Mutational analysis of a minibinder against Salinisphaera shikimate kinase

The target was shikimate kinase from Salinisphaera: MDNATPQDLHRAFAQRIKSFRTARGMTLVDLSALTGIGKSTLSNLERGQGNPTIETIWQLAQVLDVGYGELVGHAAPQASVAAGVSVVFIDREDAERKIETFRMRFEAGGSRQANAHAAGVSEHVLVLRGTLTVATPADRARLHAGDAWTFAADQPHRYEAGNAEAAALVSVVYPGVRPT

The starting binder was a 68-residue miniprotein: MEKPLTPEELEKAVDEIIEEYEKERGSGEAGKRKAVRKLMRLLARYAITNPTFLRLLRRFIVKYLKDF

Folding the sequences together gives this model.
């Protein structure tokens, strides 16, 4: 599977939004109320129409309780997720446990504050170039090119580049069984 | 019935991915994305924290992915 056309990507995205919404028993009105996105806008998105902003996609992912990559799929374009920070979804593997991998790029001094993921989710960070500080309330690491670190991502976490641009592969690792 | 890769099998799988990348290096960023996808799928299926895999991955990053 090389590249899908842009229309194929929009259609797949639309189908995933509808599938996740209906699986959770939500109407379009419910999803609109929870996301703050207009009902007509959501209806258009589920019909494969419209061109949602990155904030809209993250709002949907948060409310639908799914990963960003789970919602947008493999061919998602590079997106700005904070001032001086961009992300590209690389791949999803769903075997014994689900893993979603992104490439993040940071301008010098770029930073991203991220909300806690679901319980039991961890992140594996592998720095490609530059220096990244990754922090949670519980822990902190300063990473250079070639360094890797895994941390509990079910708490708020922050990535921060130093005085030069940086890049990393970030894998979001979901638990294989639901914690209870 | 699926079993974990031995360190030797993992090294061989990684070497094959690297060799394929080197044959396709003229592809630029598209070639790097392809190699990263294959390495991450291998990571996901067999071992996310395997020391042999991480060492090989680090060498690949230093040599080929600094600009990715």

All structures and binding outcomes described here were computational predictions, not measurements.

The first mutant was Arg41→Leu + Arg55→Glu. Arg41, in binder helix 2, had formed a salt bridge with target Asp91, whereas Arg55, in helix 3, had no stable contact. The mutant was predicted to associate less readily than the parent sequence and was discarded. It could not be placed reliably on the target. Losing the salt bridge may have contributed, but the charge reversal at position 55 could equally have been responsible.

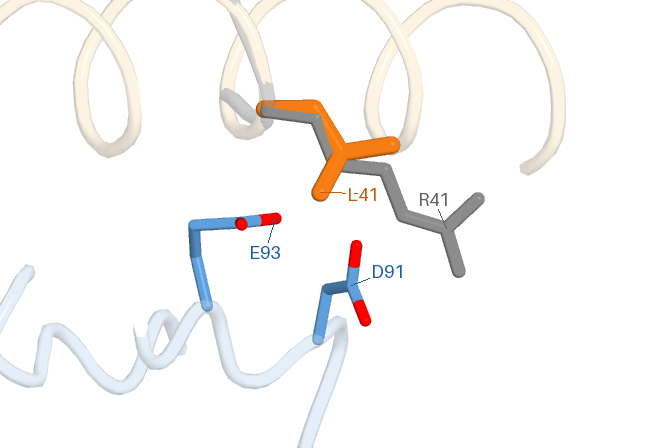
Arg41→Leu overlaid on the parent pose near target Asp91 and Glu93, with the old side chain gray, the new one orange and target residues blue. Here and below, any dashes link polar atoms that lie close in one sampled model; only those that persist from model to model count as bonds in the text.

Phe68→Tyr altered the binder's last residue, which had rested against target Ile90, Arg103, Leu128 and Leu169 and made a backbone hydrogen bond to Arg129. Computed binding came out about equal, and the parent sequence was retained. Tyrosine kept these contacts and added a backbone hydrogen bond to target Arg105, while binder Glu29 lost its salt bridge to target Arg103. The site apparently accepted either aromatic ring.

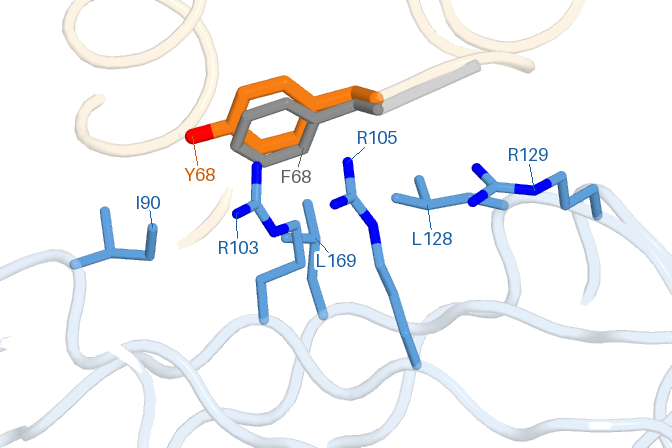
Phe68→Tyr among target Ile90, Arg103, Arg105, Leu128, Arg129 and Leu169.

Asp67→Leu changed the adjacent tail residue, which had made a backbone hydrogen bond to target Arg105. This mutant performed worse in the predictions and was dropped. No dependable binding mode emerged, but an acidic side chain plausibly suited the nearby target arginines better than a hydrophobic one.

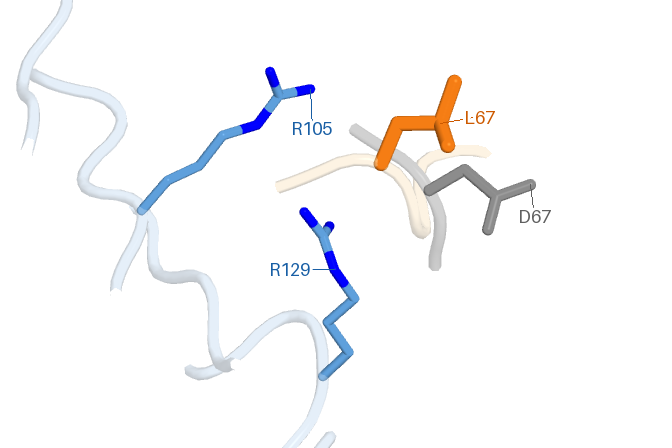
Asp67→Leu overlaid on the parent pose near target Arg105 and Arg129.

Glu29→Asp + Arg37→Lys made conservative changes in helix 2, where Glu29 had paired with target Arg103 and Arg105 and Arg37 had lain against Asp91. The mutant was predicted to associate as readily as the parent sequence and was not adopted. Lys37 still met target Asp91, but the shorter Asp29 lost both salt bridges, suggesting that they were dispensable.

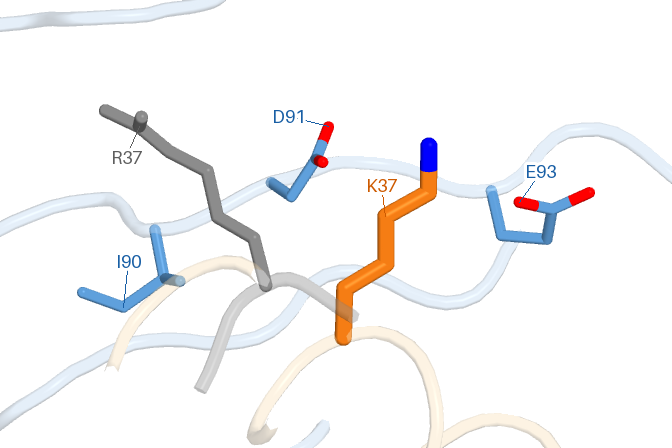
Arg37→Lys near target Ile90, Asp91 and Glu93.

Arg37→Lys + Arg41→Ile replaced both arginines that had engaged target Asp91. Modelled binding was about unchanged, so the parent sequence stood. Lys37 now formed the salt bridge to Asp91, Ile41 contacted target Glu93, and binder Met40 reached target Leu126. Position 41 could thus lose its charge, perhaps because lysine took over the pairing.

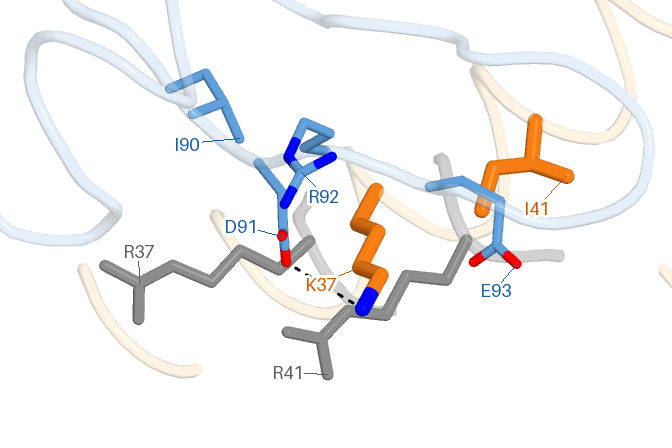
Arg37→Lys + Arg41→Ile beside target Ile90, Asp91, Arg92 and Glu93.

Glu29→Asp + Val36→Trp shortened the partner of target Arg103 and Arg105 and enlarged a helix 2 residue that had sat against target Leu169. Predicted performance fell below that of the parent sequence, and the mutant was rejected. Its placement was uncertain. Because Asp29 had been tolerated earlier, crowding by the tryptophan was the likelier cause.

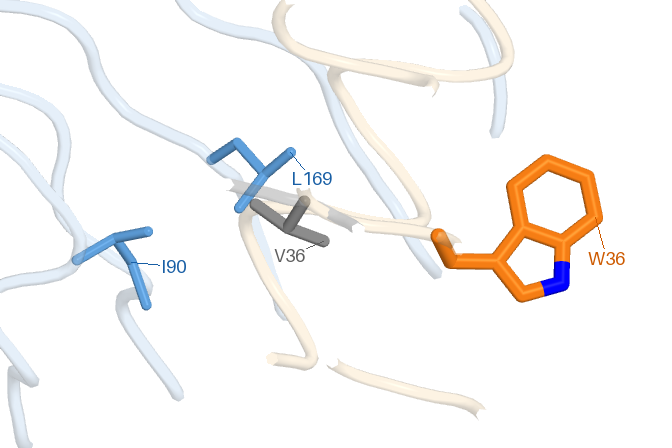
Val36→Trp overlaid on the parent pose near target Ile90 and Leu169.

Ile48→Leu modified the loop after helix 2, where isoleucine had touched target Val173. The mutant was expected to associate as readily as the parent sequence, which was kept. Leucine contacted target His124 as well as Val173, so the exact branching of this side chain seemed to matter little.

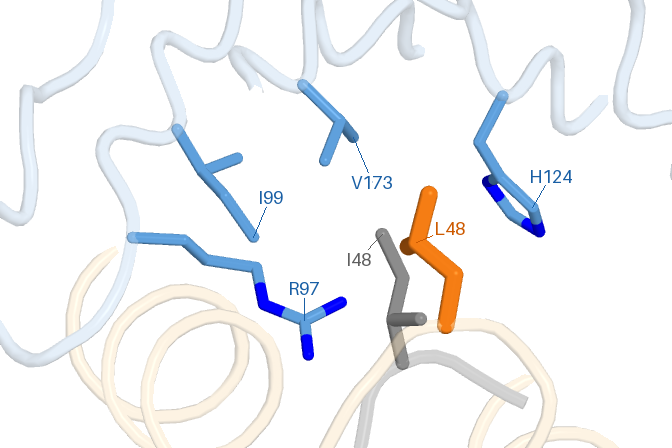
Ile48→Leu near target Arg97, Ile99, His124 and Val173.

Arg33→Ile + Arg37→Lys replaced helix 2 residues that had leaned on target Ile90 and Asp91, respectively. Predicted binding came out stronger, and this became the parent sequence. Ile33 only grazed Ile90, but Lys37 spanned both target residues and binder Arg41 gained contact with target Glu93. Binder Arg58, Asp67 and Phe68 lost their respective links to target Asp147, Arg105 and Ile90, so the contacts did not readily explain the gain. Earlier Lys37 mutants had been neutral, hinting at a benefit from removing Arg33, although neither mutation was tested alone.

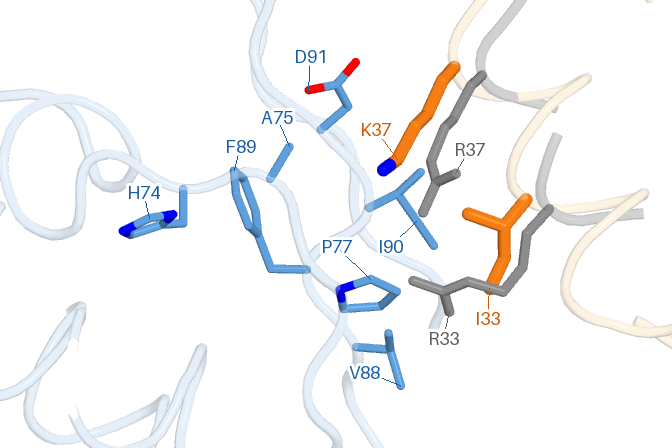
Arg33→Ile + Arg37→Lys near target Val88, Phe89, Ile90 and Asp91.

Val36→Trp was next made alone, again replacing the valine against target Leu169. It performed far worse than the parent sequence in the predictions and was discarded. No reliable complex was obtained, consistent with an indole ring being too large for the space between the helix and the target's strands.

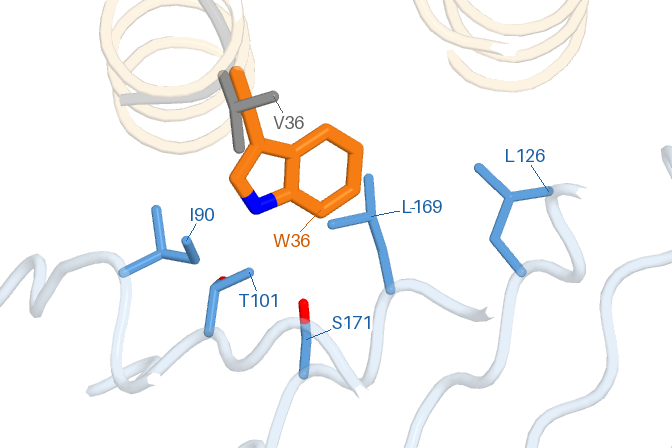
Val36→Trp overlaid on the parent pose near target Ile90, Thr101, Leu126, Leu169 and Ser171.

In Glu29→Gln + Arg58→Val, the glutamate had paired with target Arg103 and Arg105, and the helix 3 arginine had lain on target Gly146, hydrogen bonding to its backbone. The mutant was predicted to associate far less readily and was dropped. Its binding mode was unresolved. Valine could not supply arginine's reach or side-chain hydrogen bond, and glutamine lacked the charge that aspartate had preserved, so either mutation could have been costly.

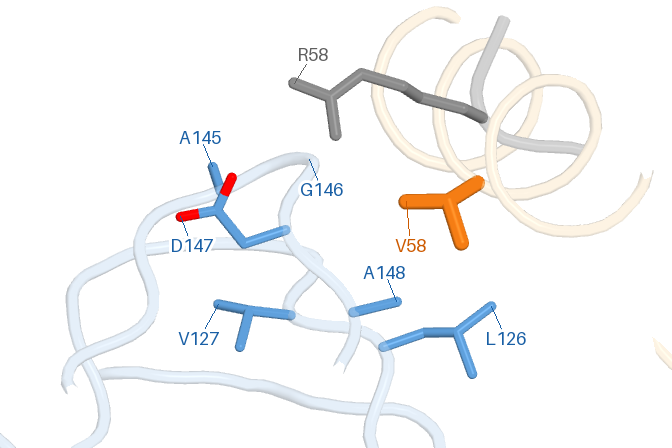
Arg58→Val near target Ala145, Gly146, Asp147 and Ala148.

Leu10→Ala + Ala44→Val changed a helix 1 residue with no persistent target contact and a helix 2 alanine then touching target Glu93. Computed binding was stronger, and both mutations were carried forward. Val44 nestled against target Ile99, His124 and Val173, and binder Met40 gained contacts with target Leu126 and Leu169. Ala10 stayed off the interface. Fuller hydrophobic packing probably outweighed a new close approach between binder Glu2 and the like-charged target Glu96, though a contribution from Ala10 was not excluded.

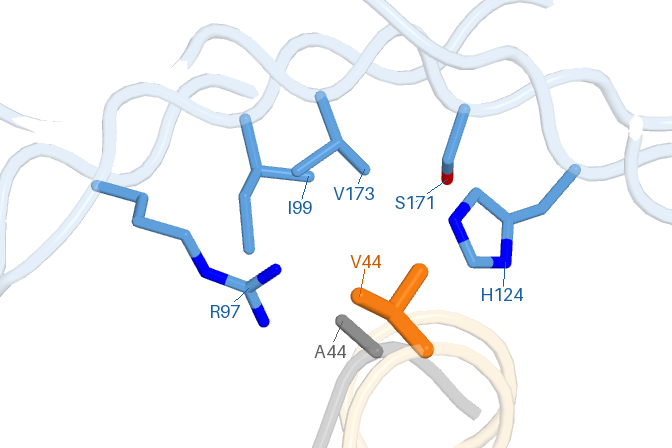
Ala44→Val near target Ile99, His124 and Val173, with the parent binder overlaid on the mutant pose.

Met1→Arg + Phe68→Gln altered both ends of the binder. Met1 had brushed target Glu96, while Phe68 had packed against target Arg103, Leu128 and Leu169, with a backbone hydrogen bond to Arg129. Predicted performance was far worse, and the parent sequence was retained. The mutant had no well-defined position on the target. Since tyrosine had been tolerated, loss of the aromatic ring was the more plausible cause, but it was not isolated.

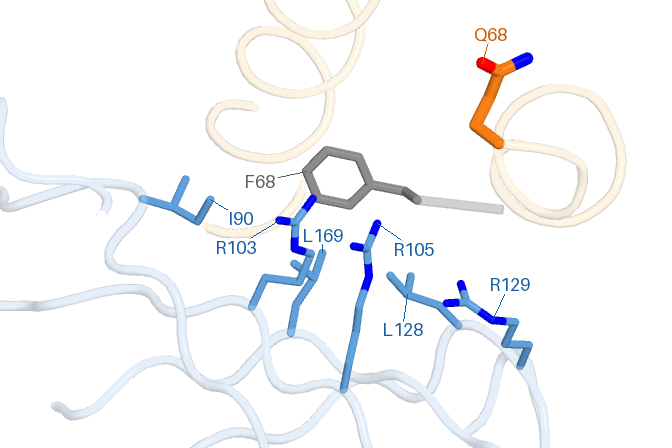
Phe68→Gln overlaid on the parent pose near target Arg103, Leu128, Arg129 and Leu169.

Asp15→Glu lengthened a helix 1 side chain away from the interface. The mutant was predicted to associate more readily and became the parent sequence. Glu15 made no lasting contact either, but binder Lys37 gained a salt bridge to target Asp91 and binder Phe68 regained target Ile90. The effect was presumably indirect, perhaps reflecting glutamate's greater helix propensity.

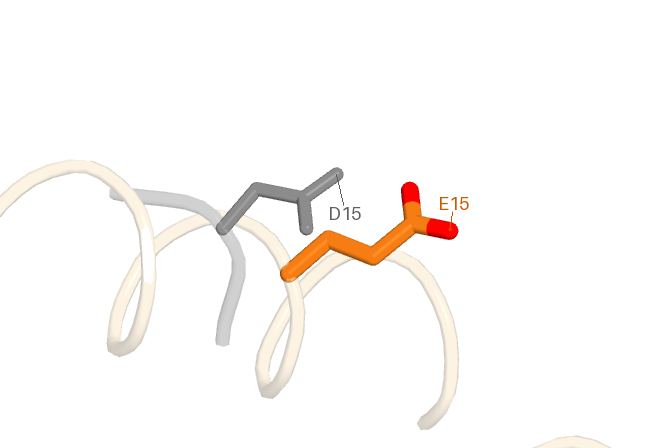
Asp15→Glu, with no target residue close enough to be drawn.

Val14→Leu + Gly31→Ala + Pro51→Glu changed helices 1, 2 and 3, respectively, at positions without stable target contacts. Modelled binding came out stronger, and all three were kept. None of the new residues engaged the target, and binder Glu29 lost its salt bridge to target Arg103, so contacts did not account for the gain. Each mutation introduced a residue generally favorable to helices, and together they may have steadied the fold.

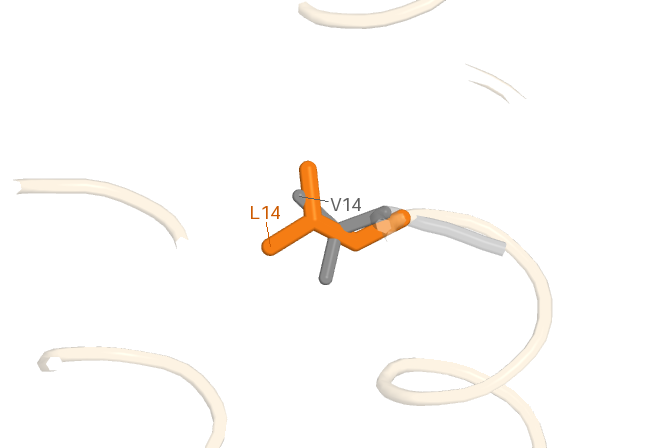
Val14→Leu, with no target residue within drawing range.

Leu39→Tyr replaced a helix 2 residue that had packed against target Leu126. The mutant was predicted to perform worse than the parent sequence and was rejected. Tyr39 instead lay against target His124 and hydrogen bonded to it. Binder Met40 left target Leu126, Leu169 and Val170 for Asp91 and Arg92, while binder Glu29 recovered its pairing with target Arg103. The added polar interactions apparently did not repay the lost hydrophobic packing.

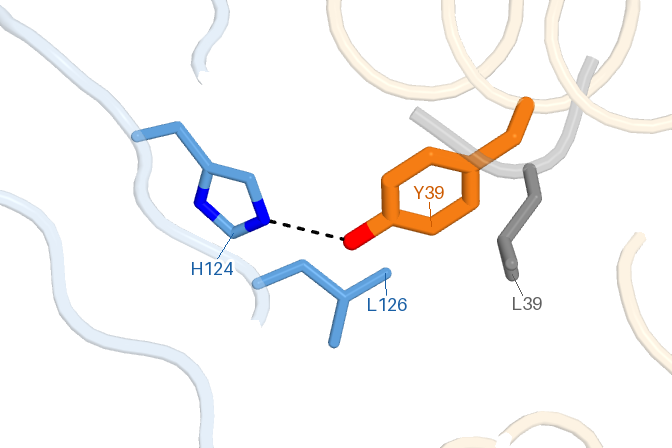
Leu39→Tyr beside target His124 and Leu126.

In Val36→Ile + Ile48→Met + Arg58→Lys, the valine had contacted target Leu169, the isoleucine had skimmed target Ala148, and the arginine had rested on target Gly146 and paired with Asp147. Predicted association matched that of the parent sequence, which was retained. Ile36 kept its contact, Met48 settled onto Ala148 and binder Ile33 onto target Ile90, while Lys58 kept Gly146 but lost the salt bridge. Small gains and losses may have cancelled.

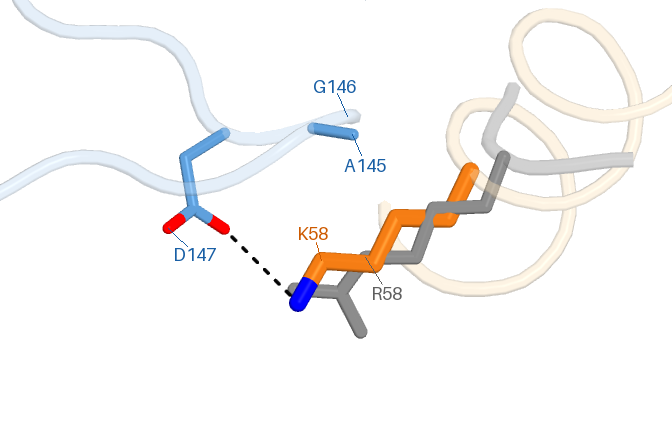
Arg58→Lys near target Ala145, Gly146 and Asp147.

The best design, predicted to bind far better than the starting binder, carried Leu10→Ala + Val14→Leu + Asp15→Glu + Gly31→Ala + Arg33→Ile + Arg37→Lys + Ala44→Val + Pro51→Glu: MEKPLTPEEAEKALEEIIEEYEKERGSGEAAKIKAVKKLMRLLVRYAITNETFLRLLRRFIVKYLKDF

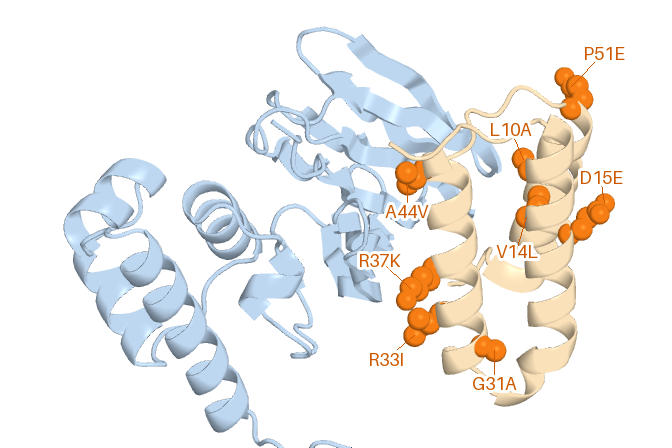
The final complex, with the target pale blue, the binder pale orange and side chains that differ from the start as orange spheres.

Overall, the predictions favored a binder that laid medium-sized hydrophobic side chains across the target's strands. Binder Val36 and Met40 covered target Leu169; binder Leu39, Met40, Leu43, Leu57 and Ile61 surrounded target Leu126; binder Ile61 and Leu65 met target Leu128; and binder Val44 fitted against target Ile99, His124 and Val173. Around this core, binder Lys37, Arg41 and Arg58 paired with target Asp91, Glu93 and Asp147, although individual salt bridges appeared expendable. In the tail, which made backbone hydrogen bonds to target Arg105 and Arg129, the predictions preferred aspartate to leucine at position 67 and accepted phenylalanine or tyrosine at 68. Helix-forming residues outside the interface also seemed to help. The predictions disfavored tryptophan at 36 and tyrosine at 39 and, less certainly because they came in pairs, Arg41→Leu + Arg55→Glu, Glu29→Gln + Arg58→Val, and loss of the aromatic ring at 68.